The target was an ASCH domain-containing protein from Hyphomicrobiales, or possibly one domain of it. Its binding site was a largely nonpolar surface of strands, bordered by a helix and by arginine side chains. The binder was an 84-residue helical miniprotein.

Target sequence: MATVDTFFIQPFRTHRKRLVPGQRVLAKTKHHALRDGERLGRTAEGLAVIHVSADDETGEVSALDVLARHGLIPEEFEEQIRAL

Starting binder: MRMRPPTEREEQLYREAAMVRVDLLIASPYKAAFARDWRAAVRAGDREQARLARDNYLFYRRTVRGFERRHDELIAALEREAAR

The predicted pose of the binder on its target:
């Protein structure tokens, strides 16, 4: 029984006093995601570096980990992560 | 329970499906937030704010529906691949 792992960067930007998601950036590995997240984080309003594991029997997300946070992170996002 | 390891194609489809579930997780709170904003603006008689909140609600509603359709497509593709 195996998992499928994906890494990406989720940027956030301010729109009318609300922090909304921007276009995600996929990364091939954990190390690439952390490196690129740190680089992009220096100039971004906010971003999160994310690791997703999916169950190979159902395709459902079995784990979602925030590996790093840079700048502003919306409470809407943090609430969803805590609810998992 | 699956008795054999997933194919390379199944792994890709699982990864894509997991990413769409993350998209839904991130977008869904904004649909709800703008629905609340719209109701509040209507109660306050603020026609401009009501229009803006409605437009944002409709945008996120369309966005969520699009992700739901994409997820259904990926599940169907997984079912076809598993049947081969």
């Amino acid at each position: 029984m195996a998992t499928v792992d994906t890494f990406f960067i989720q940027p956030f930007r301010t729109h009318r006093k609300r922090l909304v998601p921007g276009q995600r950036v996929l990364a091939k590995t954990k190390h690439h995601a952390l490196r690129d997240g740190e680089r992009l984080g220096r100039t971004a309003e906010g971003l999160a570096v994310i690791h997703v594991s999916a169950d190979d029997e159902t395709g459902e997300v079995s784990a979602l980990d925030v590996l790093a946070r840079h700048g502003l992170i919306p409470e809407e996002f943090e609430e969803q992560i805590r609810a998992l | 329970m699956r008795m054999r390891p997933p194919t390379e194609r199944e792994e890709q489809l699982y990864r894509e499906a997991a990413m769409v579930r993350v998209d839904l997780l991130i977008a869904s709170p904004y649909k709800a937030a703008f629905a609340r904003d719209w109701r509040a603006a209507v109660r306050a008689g603020d026609r401009e704010q009501a229009r803006l909140a409605r437009d944002n609600y409709l945008f996120y509603r369309r966005t969520v529906r699009g992700f739901e359709r994409r997820h259904d497509e990926l599940i169907a593709a997984l079912e076809r691949e598993a049947a081969r």

The binder's first helix supplied most of the starting interface. Met19, Val22, Leu25, Ile26 and Tyr30 covered a patch that included target Phe8, Val20, Pro21, Val52, Phe77 and Leu84, while binder Asp23 and Asp37 formed salt bridges with target Arg24 and Arg18, respectively. Each variant was compared with the parent sequence, meaning the best design up to that point, and all replacements were in the binder. Every gain, loss or neutral effect described here, like every structure, was computed rather than measured.

Pro6Arg+Ile75Tyr was predicted to leave binding about the same. In a binder loop, Pro6 had only grazed target Asp56, whereas arginine lay against it and formed a salt bridge. On the second helix, Tyr75 gave a hydrogen bond to the backbone of target Gly59, where isoleucine had made no lasting contact. These polar interactions may have done little more than repay the cost of displacing water, and neither replacement was kept.

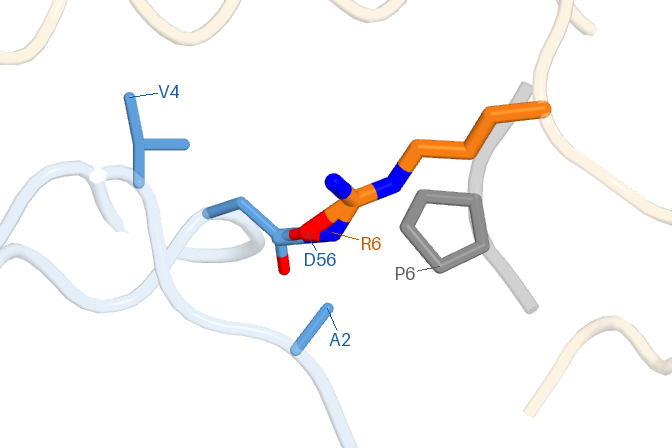
Pro6Arg beside target Ala2, Val4 and Asp56, with the old side chain gray, the new one orange and target residues blue. Each close-up shows one of several predicted models, with close polar atoms joined by dashes; the description keeps to bonds found in a majority of the models.

The predicted effect of Arg15Leu was neutral. Arginine on the first helix had rested against target Val4, and the shorter leucine only brushed Val4 and Thr6, while binder Ala18 settled against target Gly59. The positive charge appeared dispensable in this setting, and the parent sequence stayed as it was.

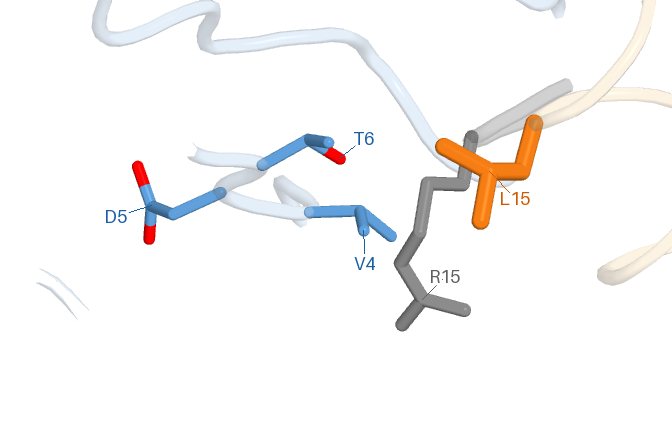
Arg15Leu with target Val4, Asp5 and Thr6.

Leu58Arg made no appreciable difference to predicted binding. Neither side chain at this second-helix position held a steady contact with the target, which probably explains why exchanging a hydrocarbon for a charge mattered so little. It was not adopted.

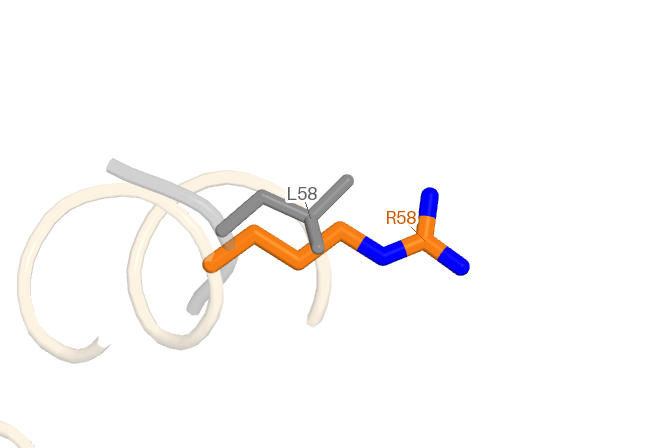
Leu58Arg, with no target residue near enough to be drawn.

Met19Glu was predicted to diminish binding. Methionine had stretched from the first helix across target Thr6, Phe8 and Arg24, and the variant could not be placed reliably on the target. Although glutamate might in principle pair with that arginine, burying a carboxylate beside an aromatic ring was probably a poor trade for flexible, nonpolar packing.

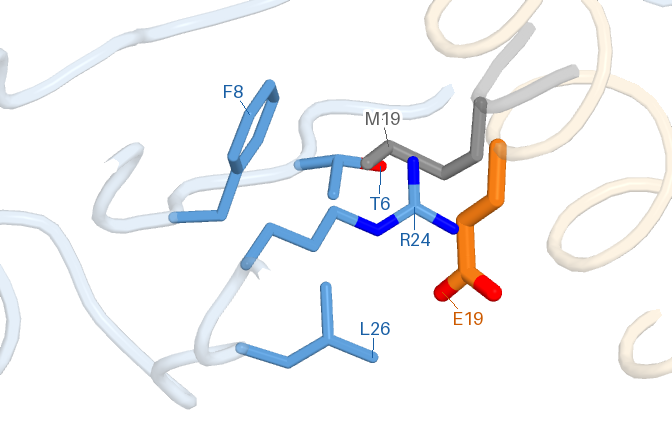
Met19Glu among target Thr6, Phe8, Arg24 and Leu26.

For Pro6Leu+Asp37Asn, the predicted effect was strongly negative. Binder Pro6 had hardly reached target Asp56, but binder Asp37 had formed a salt bridge with target Arg18, which a neutral amide cannot reproduce. Loss of that charge is a plausible cause, although the variant had no dependable bound structure and the two replacements were not separated.

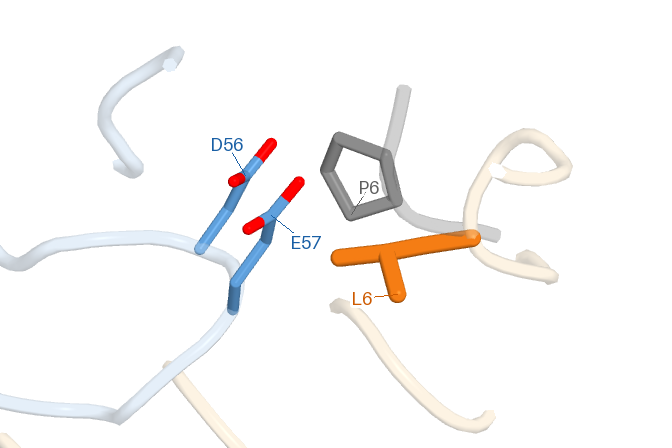
Pro6Leu near target Asp56 and Glu57.

Ala18Phe+Asp37Glu was predicted to boost binding. The small alanine on the first helix had scarcely reached target Val52, Ala54, Gly59 and Val61, whereas the phenyl ring packed against Val52, Ala54 and Val61. Binder Glu37 preserved the salt bridge with target Arg18. Elsewhere, binder Tyr14, Met19 and Leu25 gained contacts with target Met1, Leu26 and Val61, respectively, and binder Tyr30 lost its packing against target Arg18. Covering the nonpolar strand surface is an attractive explanation, but the longer acid may also have contributed. Both replacements entered the parent sequence.

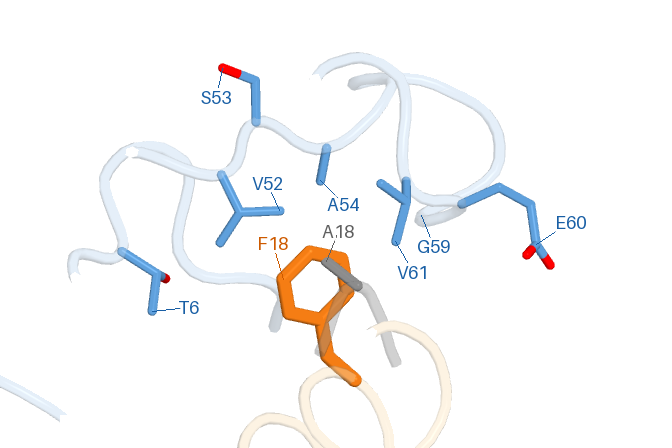
Ala18Phe with target Val52, Ala54, Val61 and their neighbours.

Arg21Leu+Ala33Thr was predicted to diminish binding sharply. In the new parent sequence, binder Arg21 had formed a hydrogen bond to the backbone of target Gly59 and a salt bridge with target Glu60, and leucine can make neither. Binder Ala33 had lightly touched target Arg18 and Glu76, and the branched threonine is less suited to a helix. Either change could have been responsible, and the variant's placement was uncertain.

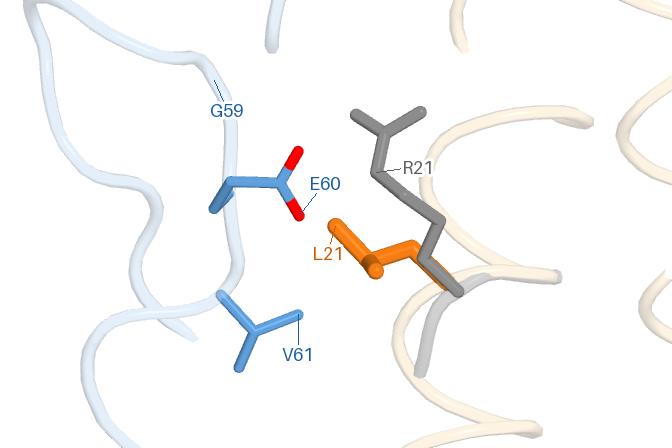
Arg21Leu, with the variant laid onto the earlier design's pose, beside target Gly59, Glu60 and Val61.

Glu11Arg had a large negative predicted effect. This glutamate, early in the first helix, had no persistent target contact in the parent sequence, and the variant gave no trustworthy complex. The contacts therefore did not explain the cost of reversing its charge.

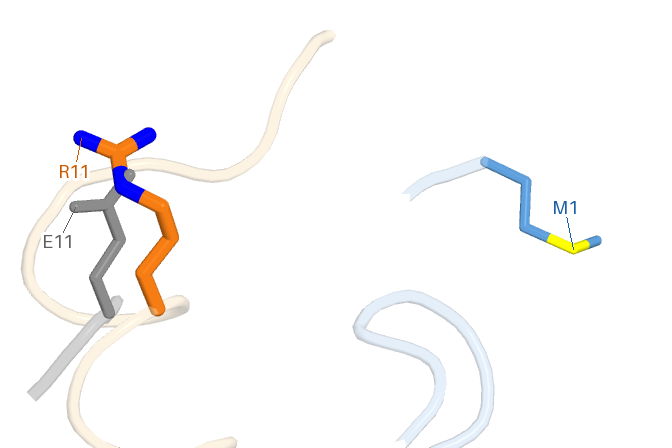
Glu11Arg with target Met1.

With Ala17Leu, predicted binding diminished greatly. The alanine, also on the first helix, had not steadily engaged the target, and no reliable arrangement emerged for leucine. A larger side chain may have crowded its surroundings, but no lost contact accounted for the result.

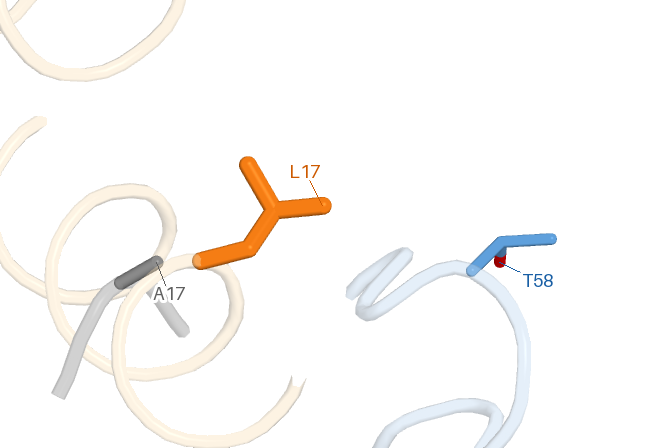
Ala17Leu near target Thr58.

The predicted effect of Asp23Thr+Leu52Val was markedly negative. Binder Asp23 had paired with target Arg24, and Leu52 on the second helix had leaned against target Arg16. Threonine removed the charge needed for the salt bridge, and valine shortened the reach toward the target loop. With no well-defined complex for the variant, the loss could not be assigned to either.

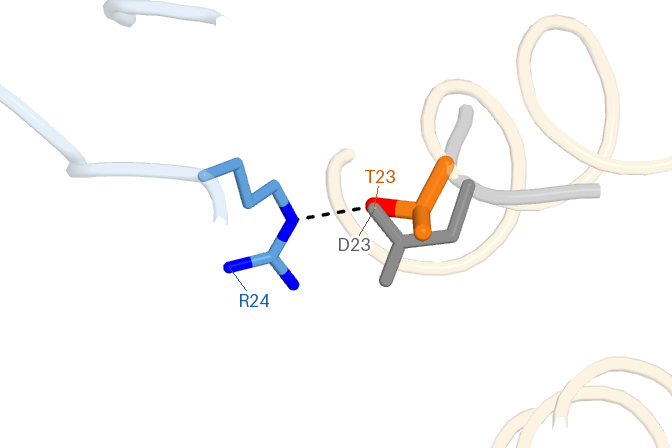
Asp23Thr opposite target Arg24.

Arg15Met was predicted to diminish binding severely. In this parent sequence the arginine only skimmed target Thr3, and the methionine variant could not be positioned with confidence. So slight a contact offered no explanation, particularly as leucine had been tolerated here in the starting design. The position's tolerance may have depended on the rest of the sequence.

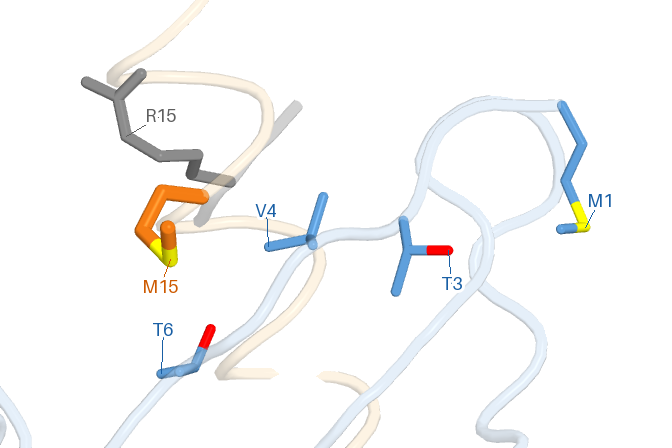
Arg15Met with target Met1, Thr3, Val4 and Thr6.

Met19Trp+Phe34Asp gave a strongly negative predicted effect. Tryptophan retained methionine's contacts with target Phe8, Arg24 and Leu26 and added Thr6, while binder Asp34 formed a salt bridge with target Arg18 in place of phenylalanine's packing. Other contacts appeared, including one between binder Phe18 and target Thr6, but binder Tyr14, Phe18 and Ile26 lost hold of target Met1, Val61 and Phe77, respectively. The bulky indole may have displaced neighbouring packing, or the ring at position 34 may have been worth more than an ion pair.

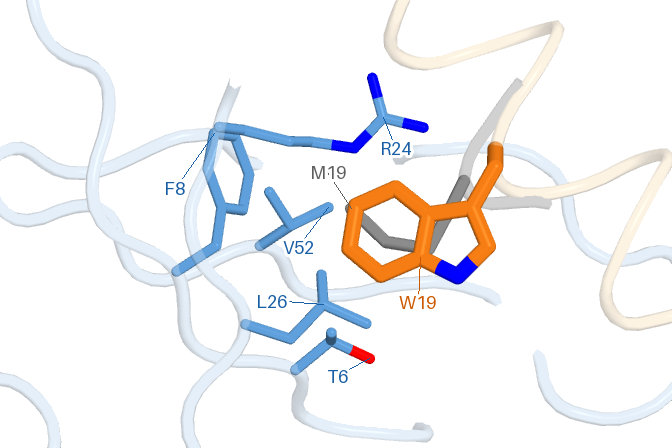
Met19Trp among target Thr6, Phe8, Arg24, Leu26 and Val52.

Asp23Glu+Glu37Trp was predicted to diminish binding by a wide margin. Both replacements affected salt bridges from the first helix. Tryptophan removed the charge facing target Arg18, while glutamate kept the charge facing target Arg24 but carried it one methylene farther out. No credible bound structure showed which mattered more.

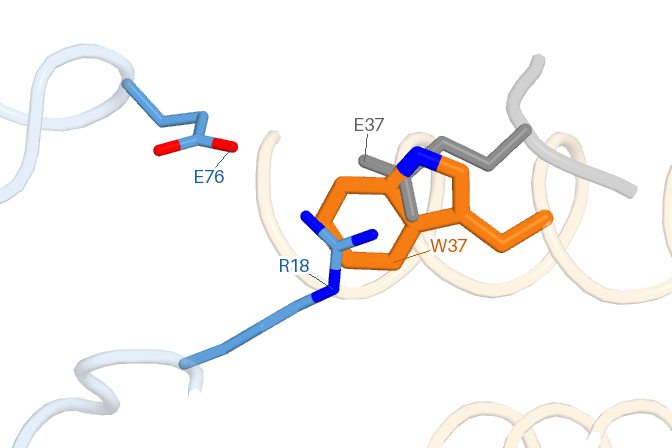
Glu37Trp with target Arg18 and Glu76.

For Arg15Leu+Asp23Glu, the predicted effect was large and negative. Binder Arg15 had made only glancing contact with target Thr3, whereas binder Asp23 had paired with target Arg24, and the variant's binding mode was unresolved. The salt bridge may have required the shorter acid. However, replacing Arg15 alone with methionine had already been costly in this parent sequence, so glutamate could not be singled out.

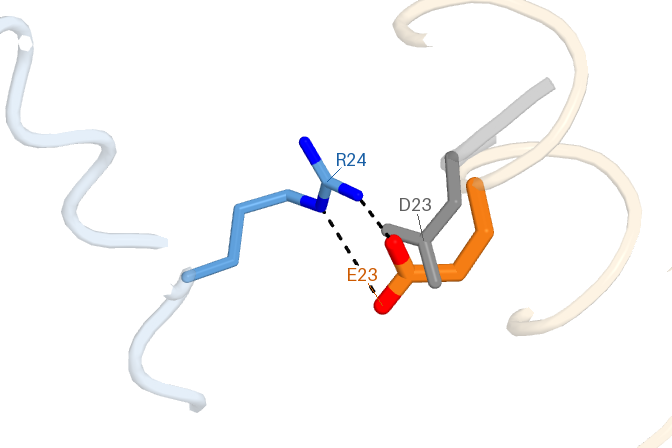
Asp23Glu beside target Arg24.

Arg15Ser+Leu25Phe was predicted to diminish binding greatly. Binder Leu25 had nestled among target Val61, Leu64, Gln80 and Leu84, with its backbone hydrogen-bonded to Gln80. A rigid ring might fit poorly between the target's strand and helix. That inference remained tentative, because the variant lacked a reliable placement and had also lost Arg15, a sensitive residue despite its faint contact with target Thr3.

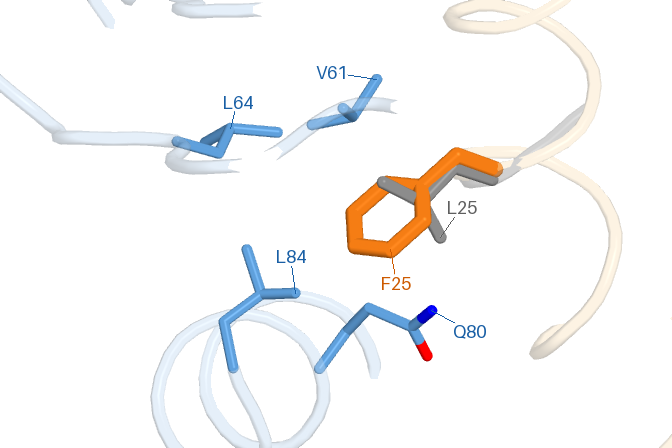
Leu25Phe among target Val61, Leu64, Gln80 and Leu84.

Asp23Thr+Phe34Ile had a steeply negative predicted effect. It removed the acid that paired with target Arg24 together with the ring that lay against target Arg18, and no convincing complex resulted. Every variant lacking binder Asp23 had fared badly, which suggested a role for its salt bridge, although each carried a second replacement.

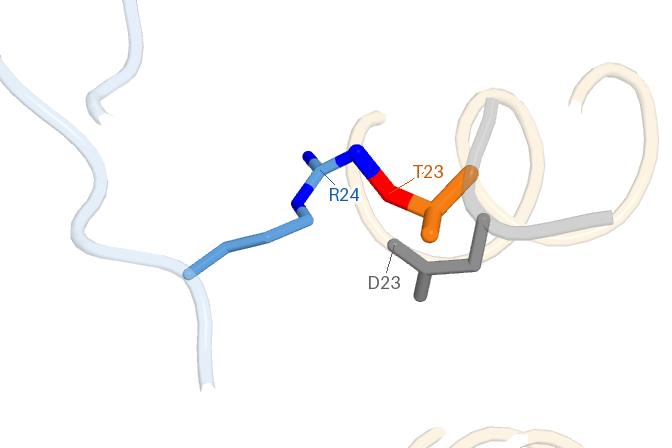
Asp23Thr with target Arg24.

Tyr30Phe was predicted to boost binding. Tyrosine on the first helix had formed a hydrogen bond to the backbone of target Leu19. Phenylalanine gave up that bond but kept the packing against target Val20, Pro21, Pro74 and Glu76. Binder Ala33 and Phe34 gained contacts with target Glu76 and Val20, respectively, and binder Asn56 took over from Leu52 against target Arg16. In this largely nonpolar pocket, the hydroxyl may have cost more to strip of water than its hydrogen bond returned. Phe30 was carried forward.

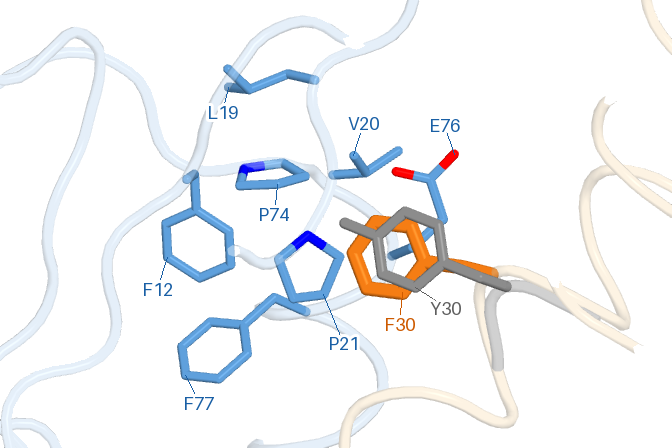
Tyr30Phe with target Leu19, Val20, Pro21, Pro74, Glu76 and their neighbours.

The predicted effect of Tyr60Leu was strongly positive. On the second helix, tyrosine had touched target Val20 and Pro21, whereas leucine touched only Val20. Binder Phe30, however, now reached target Phe12 and Phe77, and binder Asp55 formed a salt bridge with target Arg16, although binder Phe18 lost a contact with target Val4. The smaller side chain may have allowed the helices to seat more closely around this part of the target. Leu60 joined the parent sequence.

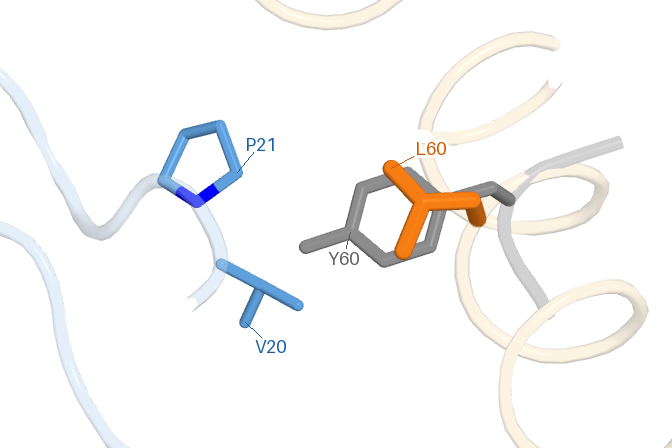
Tyr60Leu beside target Val20 and Pro21.

Leu25Met left predicted binding essentially unchanged. Methionine retained leucine's contacts with target Val61, Gln80 and Leu84 and the backbone hydrogen bond to Gln80, and it also reached target Leu64. The added contact may have been offset by the cost of ordering a more flexible side chain. Leucine was retained.

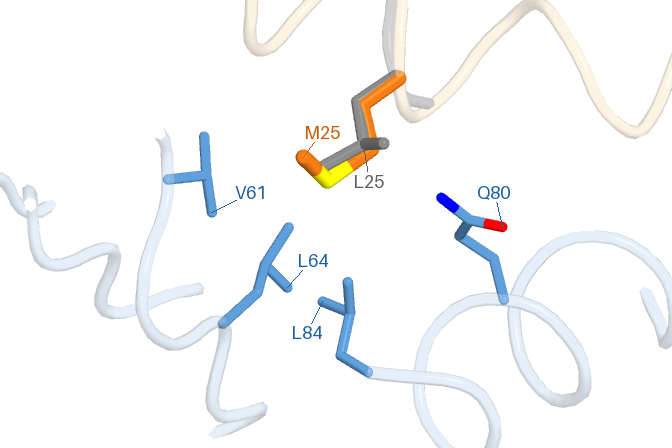
Leu25Met among target Val61, Leu64, Gln80 and Leu84.

The best design of the series carried Ala18Phe+Tyr30Phe+Asp37Glu+Tyr60Leu. It was predicted to bind far better than the starting binder, and its interface was modelled with confidence.

Final binder: MRMRPPTEREEQLYREAFMVRVDLLIASPFKAAFAREWRAAVRAGDREQARLARDNYLFLRRTVRGFERRHDELIAALEREAAR

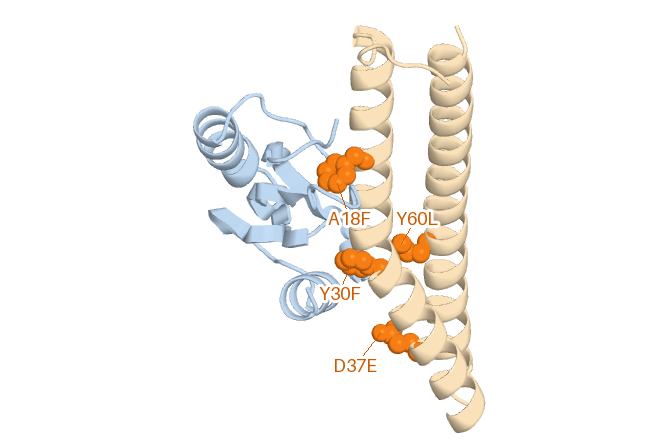
The whole final complex, with the target pale blue, the binder pale orange and the side chains that differ from the start as orange spheres.

Against this target, the predictions favored a continuous nonpolar face on the binder's first helix. Phe18 covered target Val52, Ala54 and Val61; binder Met19, Val22 and Ile26 gathered around target Phe8; and either leucine or methionine at position 25 reached target Val61, Gln80 and Leu84. A ring without a hydroxyl was preferred at binder position 30, supported by Phe34 and by leucine rather than tyrosine at position 60, all against target Val20. Around this core, the favored design offered acids to the target's arginines, pairing binder Asp23 with Arg24, Glu37 with Arg18 and Asp55 with Arg16.

The predictions argued against glutamate at binder position 19 and, for reasons the contacts left unclear, against arginine at 11, methionine at 15 and leucine at 17. On the weaker evidence of paired replacements, they also discouraged changing Arg21, Asp23 or Phe34, removing the charge at 37, and placing large aromatic groups at 19 or 25. Added contacts alone did not ensure a predicted gain, and the favored side chains were those whose size and polarity suited the surface beneath them.